# Designing a nanobody against an HTH gntR-type domain-containing protein

An arginine stands among the glutamates of one target helix, a positive charge on a largely acidic face. The target is an HTH gntR-type domain-containing protein, possibly just one domain of it, and the binder is a nanobody.

Target sequence: MNIIISNSSQDPIYVQIRKQLSQLILNGGLKGGDQLPSIRSLAKELQISVITTKRAYEELEKEGYIETVAGKGTYVSRKNNELLKEQRLRLLESKVEELVNESKVLQLSLEDLQQMIACLYKGE

Starting nanobody: EVQLLESGGGLVQPGGSLRLSCAASGRTSSIRVWGWFRQAPGKGREFVATIGWLLGRTYYGDSVKGRFTISRDNSKNTAYLQMNSLRAEDTAVYYCAAGNSYTVVPGYEEDYAYWGQGTQVTVSS

In silico complex, binder last:
């Protein structure tokens, strides 16, 4: 699990952790039932405070991305499929916008984009 | 910079309906997600609903699911919250929020870049 903390980011450290973990869950890099490092283990690995790491985990748990099982640890949730599906679709929207912006920079036409998508979607 | 202006708050009887509006001005082309939050007296701010700008997909807090409907009109840069079957527990200041990223997590206040000043909704007999 590769979490990268940037001191030049506008985001607080706990937000950086939360965003990177939720992205891994959404894109399948972490699957439902996967065990996460303990709060203390992750804080040590990233060389940050336990309080910062705990806040990130608490927010992820509040929104249903992870769950804590007493005596066993913290896991990626197998529940809340509605939230996860919605967040994956929103990630897809972000990727489409990036594609459109780059296509405009490269002066590709809408028709070119449509053809590329049609070919890939149909399995060709 | 985006400025958000809520309207439509007020006093309503239990079981009644109310429609909130949130009009955006400024650099509205940066908006990718709308959200509604609320804060009852003495409580923390609670997530109510979110809607995406592009596909209009919605997500609701458990306490309002089935009673509230979020919508938006991209041509007017406006989001709406239709509140039906109102209860005393819905009494709160309602805040409009907007995010400049599609991947805003619904309940994470810090993910929303822009906030309105709030409008009071009071449900009492």
């Amino acid at each position: 699990m590769n979490i990268i903390i940037s001191n030049s980011s506008q985001d607080p450290i706990y937000v950086q952790i939360r965003k990177q973990l939720s992205q891994l869950i959404l894109n399948g890099g972490l699957k439902g039932g996967d065990q996460l490092p303990s709060i203390r283990s992750l804080a040590k690995e990233l060389q940050i405070s336990v309080i910062t790491t705990k806040r990130a985990y608490e927010e992820l748990e509040k929104e249903g991305y992870i769950e804590t099982v007493a005596g066993k640890g913290t896991y990626v949730s197998r529940k809340n499929n509605e939230l996860l599906k919605e967040q994956r679709l929103r990630l897809l929207e972000s990727k489409v916008e990036e594609l459109v912006n780059e296509s405009k920079v490269l002066q590709l036409s809408l028709e070119d984009l449509q053809q590329m998508i049609a070919c890939l979607y149909k399995g060709e | 910079e985006v400025q958000l202006l809520e309207s439509g708050g007020g006093l309503v009887q239990p079981g009644g309906s109310l429609r909130l509006s949130c009009a955006a001005s400024g650099r509205t082309s940066s908006i990718r997600v709308w959200g509604w939050f609320r804060q009852a007296p003495g409580k923390g701010r609670e997530f109510v609903a979110t809607i995406g700008w592009l596909l209009g997909r919605t997500y609701y807090g458990d306490s309002v699911k089935g009673r509230f409907t979020i919508s938006r009109d991209n041509s007017k840069n406006t989001a709406y919250l239709q509140m039906n079957s109102l209860r005393a527990e819905d009494t709160a200041v309602y805040y409009c929020a907007a995010g400049n990223s599609y991947t805003v997590v619904p309940g994470y206040e810090e993910d929303y870049a822009y906030w309105g000043q709030g409008t009071q909704v009071t449900v009492s007999s």

Numbering runs sequentially along each chain and follows no antibody scheme. All structures here are computed, and every gain, loss or tie is an estimate rather than a measurement.

The arginine is target R90, which starts out hydrogen-bonded to binder T50. CDR1, CDR2 and part of CDR3 line the same helical stretch, from target E82 to E97, while the far end of CDR3 reaches a second patch around target R18 and E63.

## 1. E110F

E110F in CDR3 leaves predicted affinity about unchanged. The glutamate hydrogen-bonds to target Y14, whereas phenylalanine only grazes that ring, so the bond appears dispensable. The starting design remains the running best.

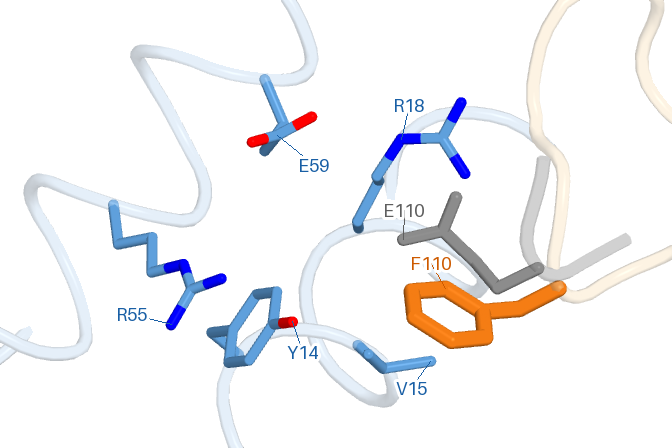
E110F near target Y14, V15 and R18, with the old side chain gray, the new one orange and target residues blue. These views use one predicted model apiece and draw its polar contacts as dashes; the text counts only contacts that most of the models share.

## 2. R57E, Y59P, G107A

Together, R57E and Y59P in CDR2 and G107A in CDR3 are computed to be unfavorable. Binder R57 forms a salt bridge with target E86, Y59 rests on target E82 and L83, and G107 has no stable partner. The variant cannot be placed reliably. Charge reversal beside E86 and a backbone-constraining proline are both plausible causes.

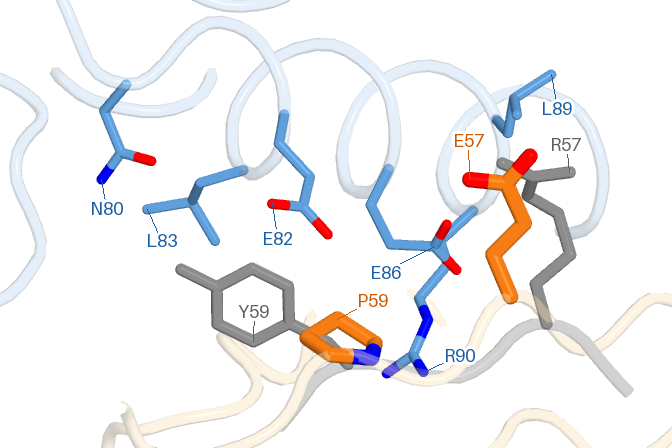
R57E and Y59P, overlaid on the earlier pose, near target E82, L83, E86 and L89.

## 3. I51M, R57I, V104L

The modelled interaction gets weaker with I51M and R57I in CDR2 and V104L in CDR3. Binder I51 and V104 only brush target R90, and V104 also Q87. Isoleucine at 57 might still lean on target L89 but cannot pair with E86. The pose is too uncertain to confirm that explanation.

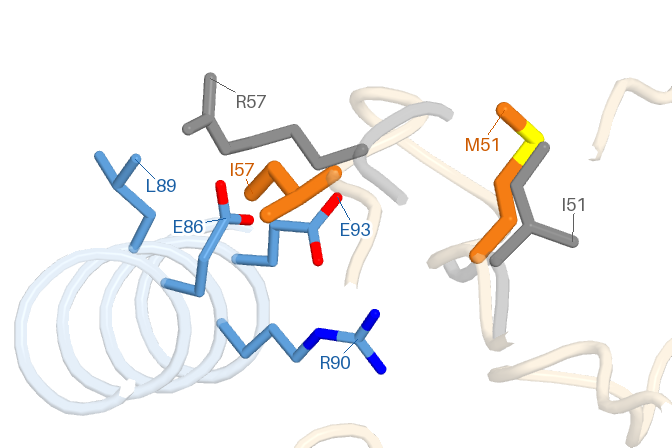
R57I and I51M near target E86, L89, R90 and E93.

## 4. L55M, Y108V, D111R

L55M in CDR2, with Y108V and D111R in CDR3, is expected to hurt. Binder L55 lies against target E93, Y108 against R18 and E63, and D111 pairs with R18. An arginine facing R18 could turn attraction into repulsion, although no dependable pose emerges to show it.

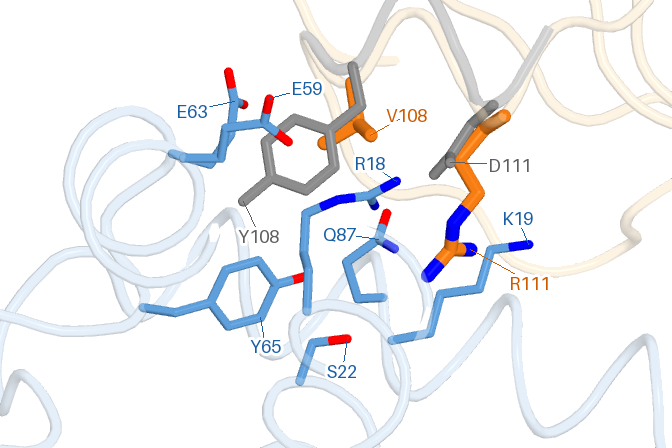
Y108V and D111R, superposed on the earlier pose, near target R18, K19, E59 and E63.

## 5. V33P, T50S, L55F

Predicted affinity decreases with V33P in CDR1 plus T50S and L55F in CDR2. Binder V33 and T50 flank target R90, and L55 meets E93 through both side chain and backbone. Proline may distort CDR1, or phenylalanine may fit poorly, but the variant's placement is uncertain.

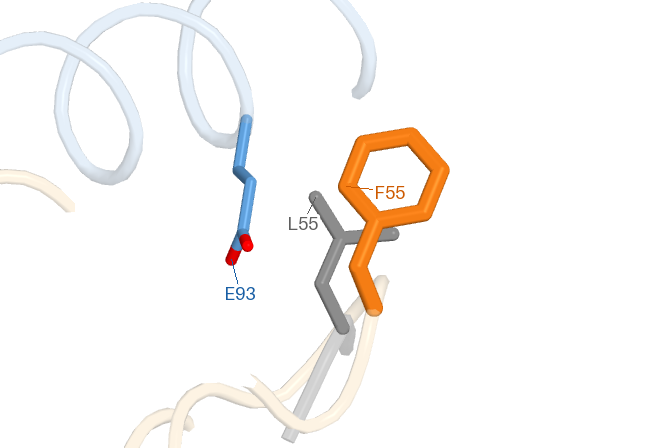
L55F beside target E93.

## 6. T50S

Alone, T50S makes little difference to the score and is not kept. Serine retains the hydroxyl and the hydrogen bond to target R90. The loss in step 5 therefore probably involves the other mutations.

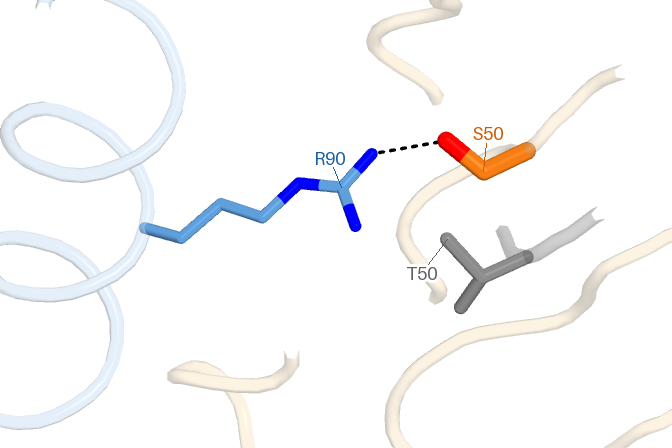
T50S beside target R90.

## 7. G107K

G107K in CDR3 is computed to be neutral. Lysine reaches target E63, where glycine had no lasting contact, and binder E110 gains a salt bridge with target R18. These additions bring no evident advantage, and the running best stays.

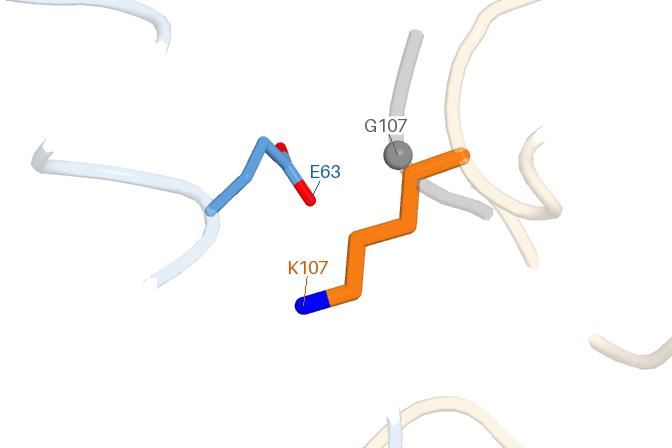
G107K beside target E63.

## 8. V33P, T50K, L55S

The combination of V33P, T50K and L55S is inferior by the score. It replaces the hydroxyl facing target R90 with a positive charge, shrinks the side chain covering E93 and again puts proline in CDR1. With no trustworthy pose, these possible causes remain unresolved.

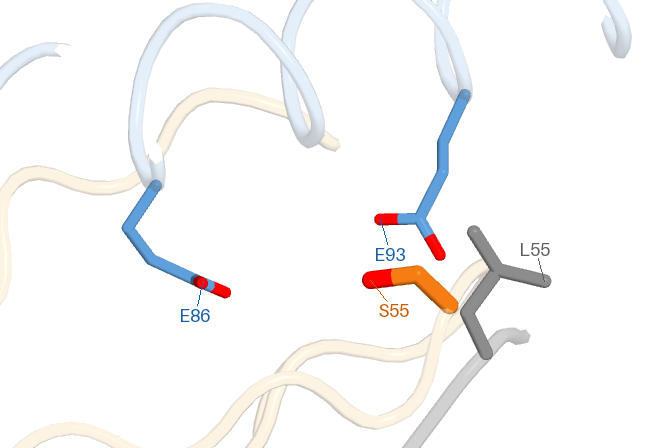
L55S, overlaid on the earlier pose, near target E86 and E93.

## 9. L54Y

L54Y in CDR2 lowers predicted affinity. Leucine nestles against target E93, while the tyrosine variant has no well-defined placement. This single mutation suggests that the spot suits an aliphatic side chain better than a larger, polar ring.

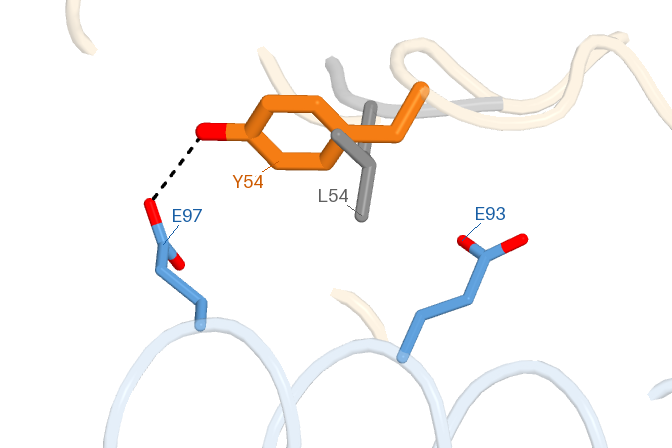
L54Y near target E93 and E97.

## 10. R32E

R32E in CDR1 weakens the modelled interaction. Arginine forms a salt bridge with target E97, and glutamate would bring like charges together. The pose becomes unreliable, which fits a need for positive charge here.

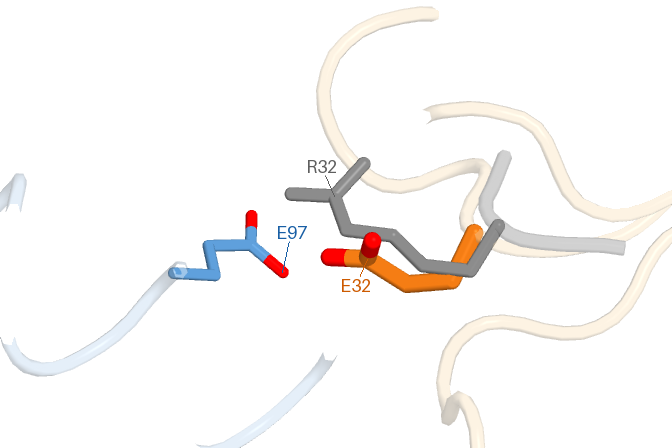
R32E beside target E97.

## 11. L55G, V105S, Y108R

L55G in CDR2, combined with V105S and Y108R in CDR3, is computed to be unfavorable. Glycine removes the side chain resting on target E93. Binder V105 only skims target Y65 and Q87, while Y108 lies on R18 and E63. The new contacts cannot be read with confidence, so no one mutation takes the blame.

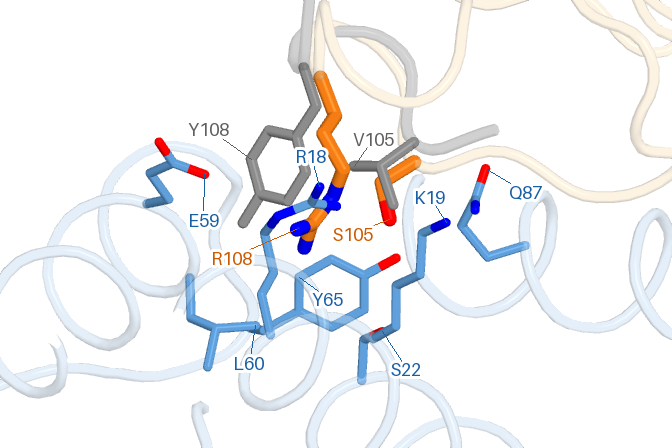
Y108R and V105S, superposed on the earlier pose, near target R18, E59, Y65 and Q87.

## 12. Y102E, P106D, Y108N

Y102E, P106D and Y108N, all in CDR3, are expected to hurt. Binder Y102 spreads over target E93, S94 and E97 and hydrogen-bonds to E97, while P106 touches L83. Losing both tyrosine rings and adding acids beside an acidic helix plausibly explains the result, though the pose is in doubt.

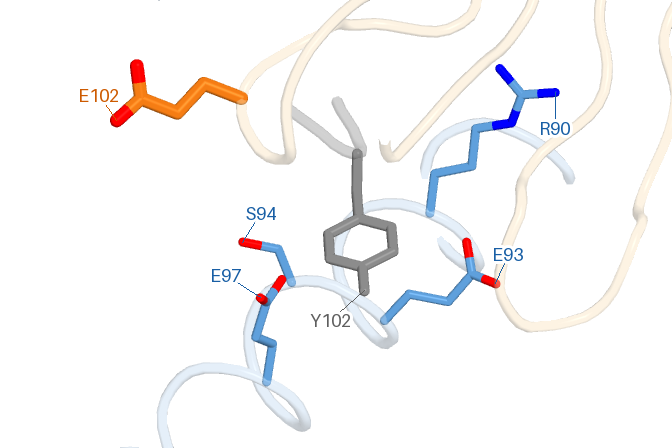
Y102E, overlaid on the earlier pose, near target R90, E93, S94 and E97.

## 13. V33E

With V33E in CDR1, predicted affinity increases, giving a new running best. Valine hardly reaches target R90, but glutamate forms a salt bridge with it. Binder Y59 also gains a hydrogen bond to target N80.

The binder gives up the hydrogen bonds from T50 to R90 and from the L55 backbone to E93, along with T103's contact with L91. The charge pair apparently outweighs them.

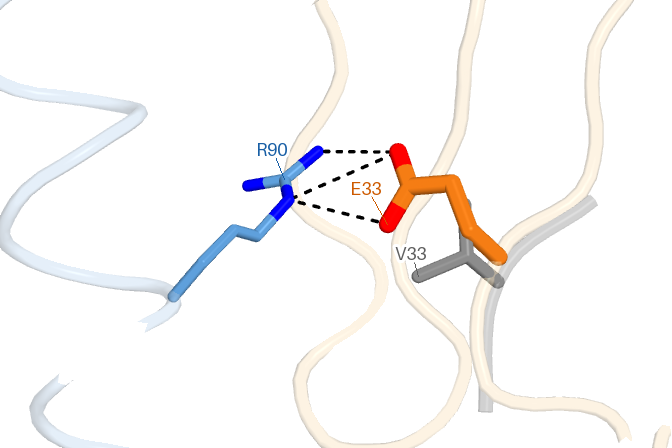
V33E beside target R90.

## 14. T103E, P106F, Y108K

T103E, P106F and Y108K in CDR3 strengthen the modelled interaction, and all are carried forward. Where proline touched only target L83, phenylalanine lies across L83, E86, Q87 and R90, and its backbone hydrogen-bonds to Q87.

Binder Y108 has no stable contact in the V33E design. Lysine there forms salt bridges with target E59 and E63, despite lying against the like-charged R18. Binder E103 only grazes target Q23 and L91, and the bond from binder Y59 to N80 disappears. The ring's wider coverage and the lysine's pairing are likely contributors, but neither is tested alone.

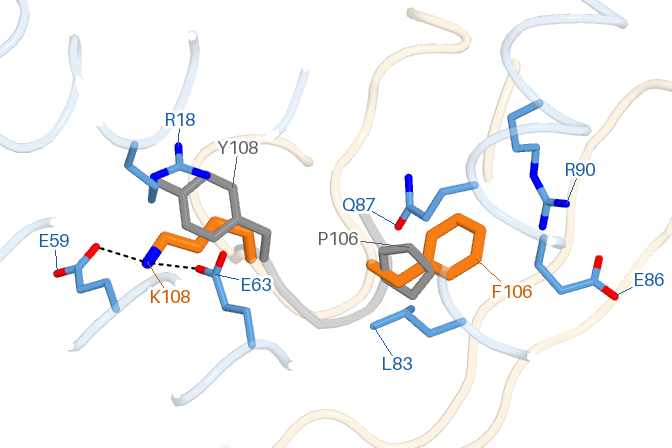
P106F and Y108K, with the old binder overlaid on the new pose, near target R18, E59, E63, L83, E86, Q87 and R90.

## 15. V105S

V105S is superior by the score and joins the running best. Valine by now rests on target Y65, whereas serine hydrogen-bonds to R18, and binder E110 settles against target V15. A small polar group seems to suit this charged neighborhood. The same mutation is part of the loss in step 11, so its companions or the earlier background probably matter there.

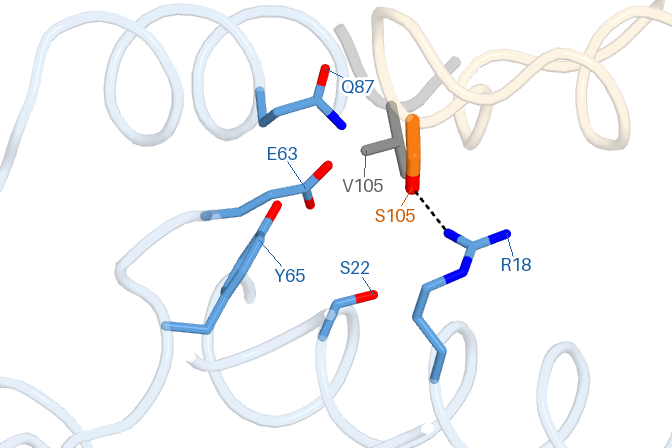
V105S near target R18, S22, E63, Y65 and Q87.

## 16. S29D, E109P

S29D in CDR1 and E109P in CDR3 are computed to be favorable, and both are kept. Neither position holds a steady contact before or after, so contacts do not explain the gain. Proline might stiffen CDR3, but that is conjecture.

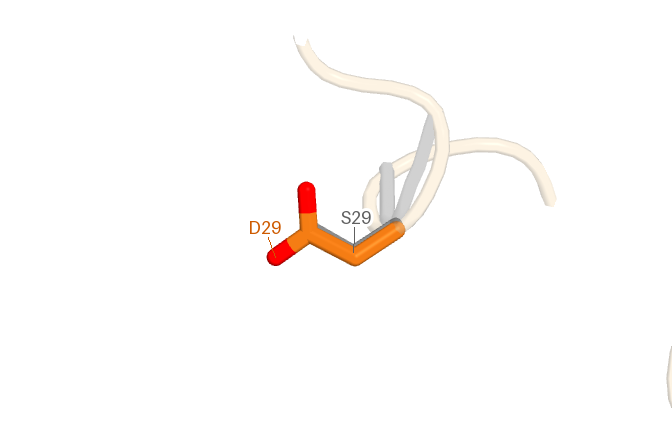
S29D, with no target residue close enough to be drawn.

## 17. T50E

Predicted affinity decreases sharply with T50E in CDR2, which is discarded. Threonine now only brushes target R90, and glutamate forms a salt bridge with it. Binder E103 also pairs with target K19, and V104 meets R90.

However, the R57 backbone loses its hydrogen bond to R90, and binder Y59 and framework K65 both let go of target E82. With binder E33 already serving R90, a second acid may pull the interface out of register.

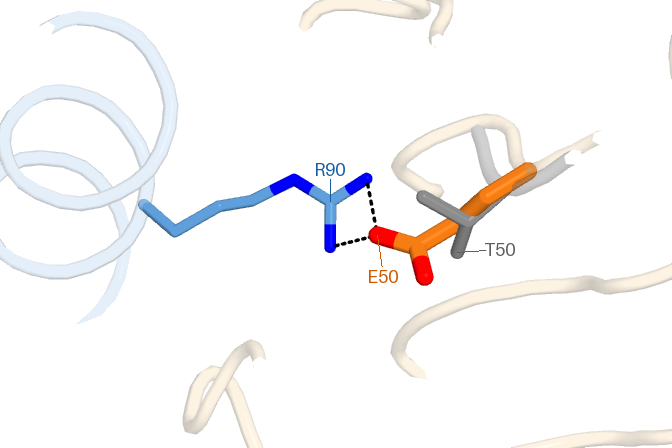
T50E beside target R90.

## The resulting design

The overall best comes from step 16 and carries S29D, V33E, T103E, V105S, P106F, Y108K and E109P. It is far superior to the start by the score, and its interface is predicted with confidence.

Final nanobody: EVQLLESGGGLVQPGGSLRLSCAASGRTDSIREWGWFRQAPGKGREFVATIGWLLGRTYYGDSVKGRFTISRDNSKNTAYLQMNSLRAEDTAVYYCAAGNSYEVSFGKPEDYAYWGQGTQVTVSS

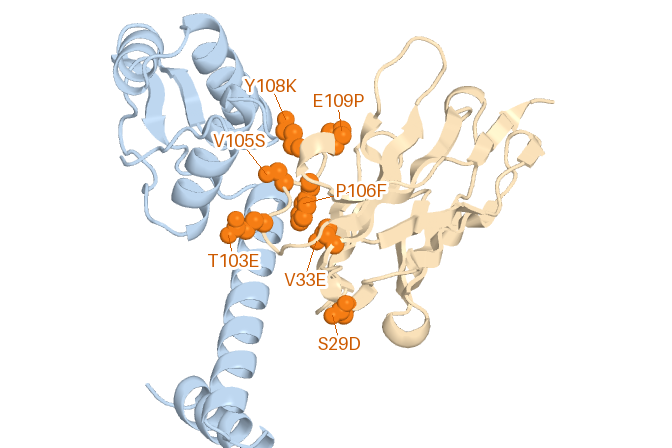
The final complex, with the target pale blue, the binder pale orange and side chains that differ from the start as orange spheres.

## What the target wants

The predictions favor one acid facing target R90, at binder position 33, with a small hydroxyl side chain at 50. Around it, they favor positive binder residues opposite the glutamates: R32 for E97, R57 for E86 and K65 for E82. Binder L54 and L55 cover target E93, while the rings of Y59, Y102 and F106 lie along the same helical face.

At the second patch, the favored arrangement has binder K108 pairing with target E59 and E63, a small polar S105 bonding to R18, and D111 pairing with R18 and K19. Position 110 tolerates phenylalanine and 107 lysine, at least in the starting design.

The clearest things to avoid are glutamate at 32, tyrosine at 54 and a second acid at 50. Replacing L55, R57, Y59, Y102 or D111 looks risky too, though that evidence comes only from combined mutations. A new salt bridge is best judged alongside the contacts it displaces.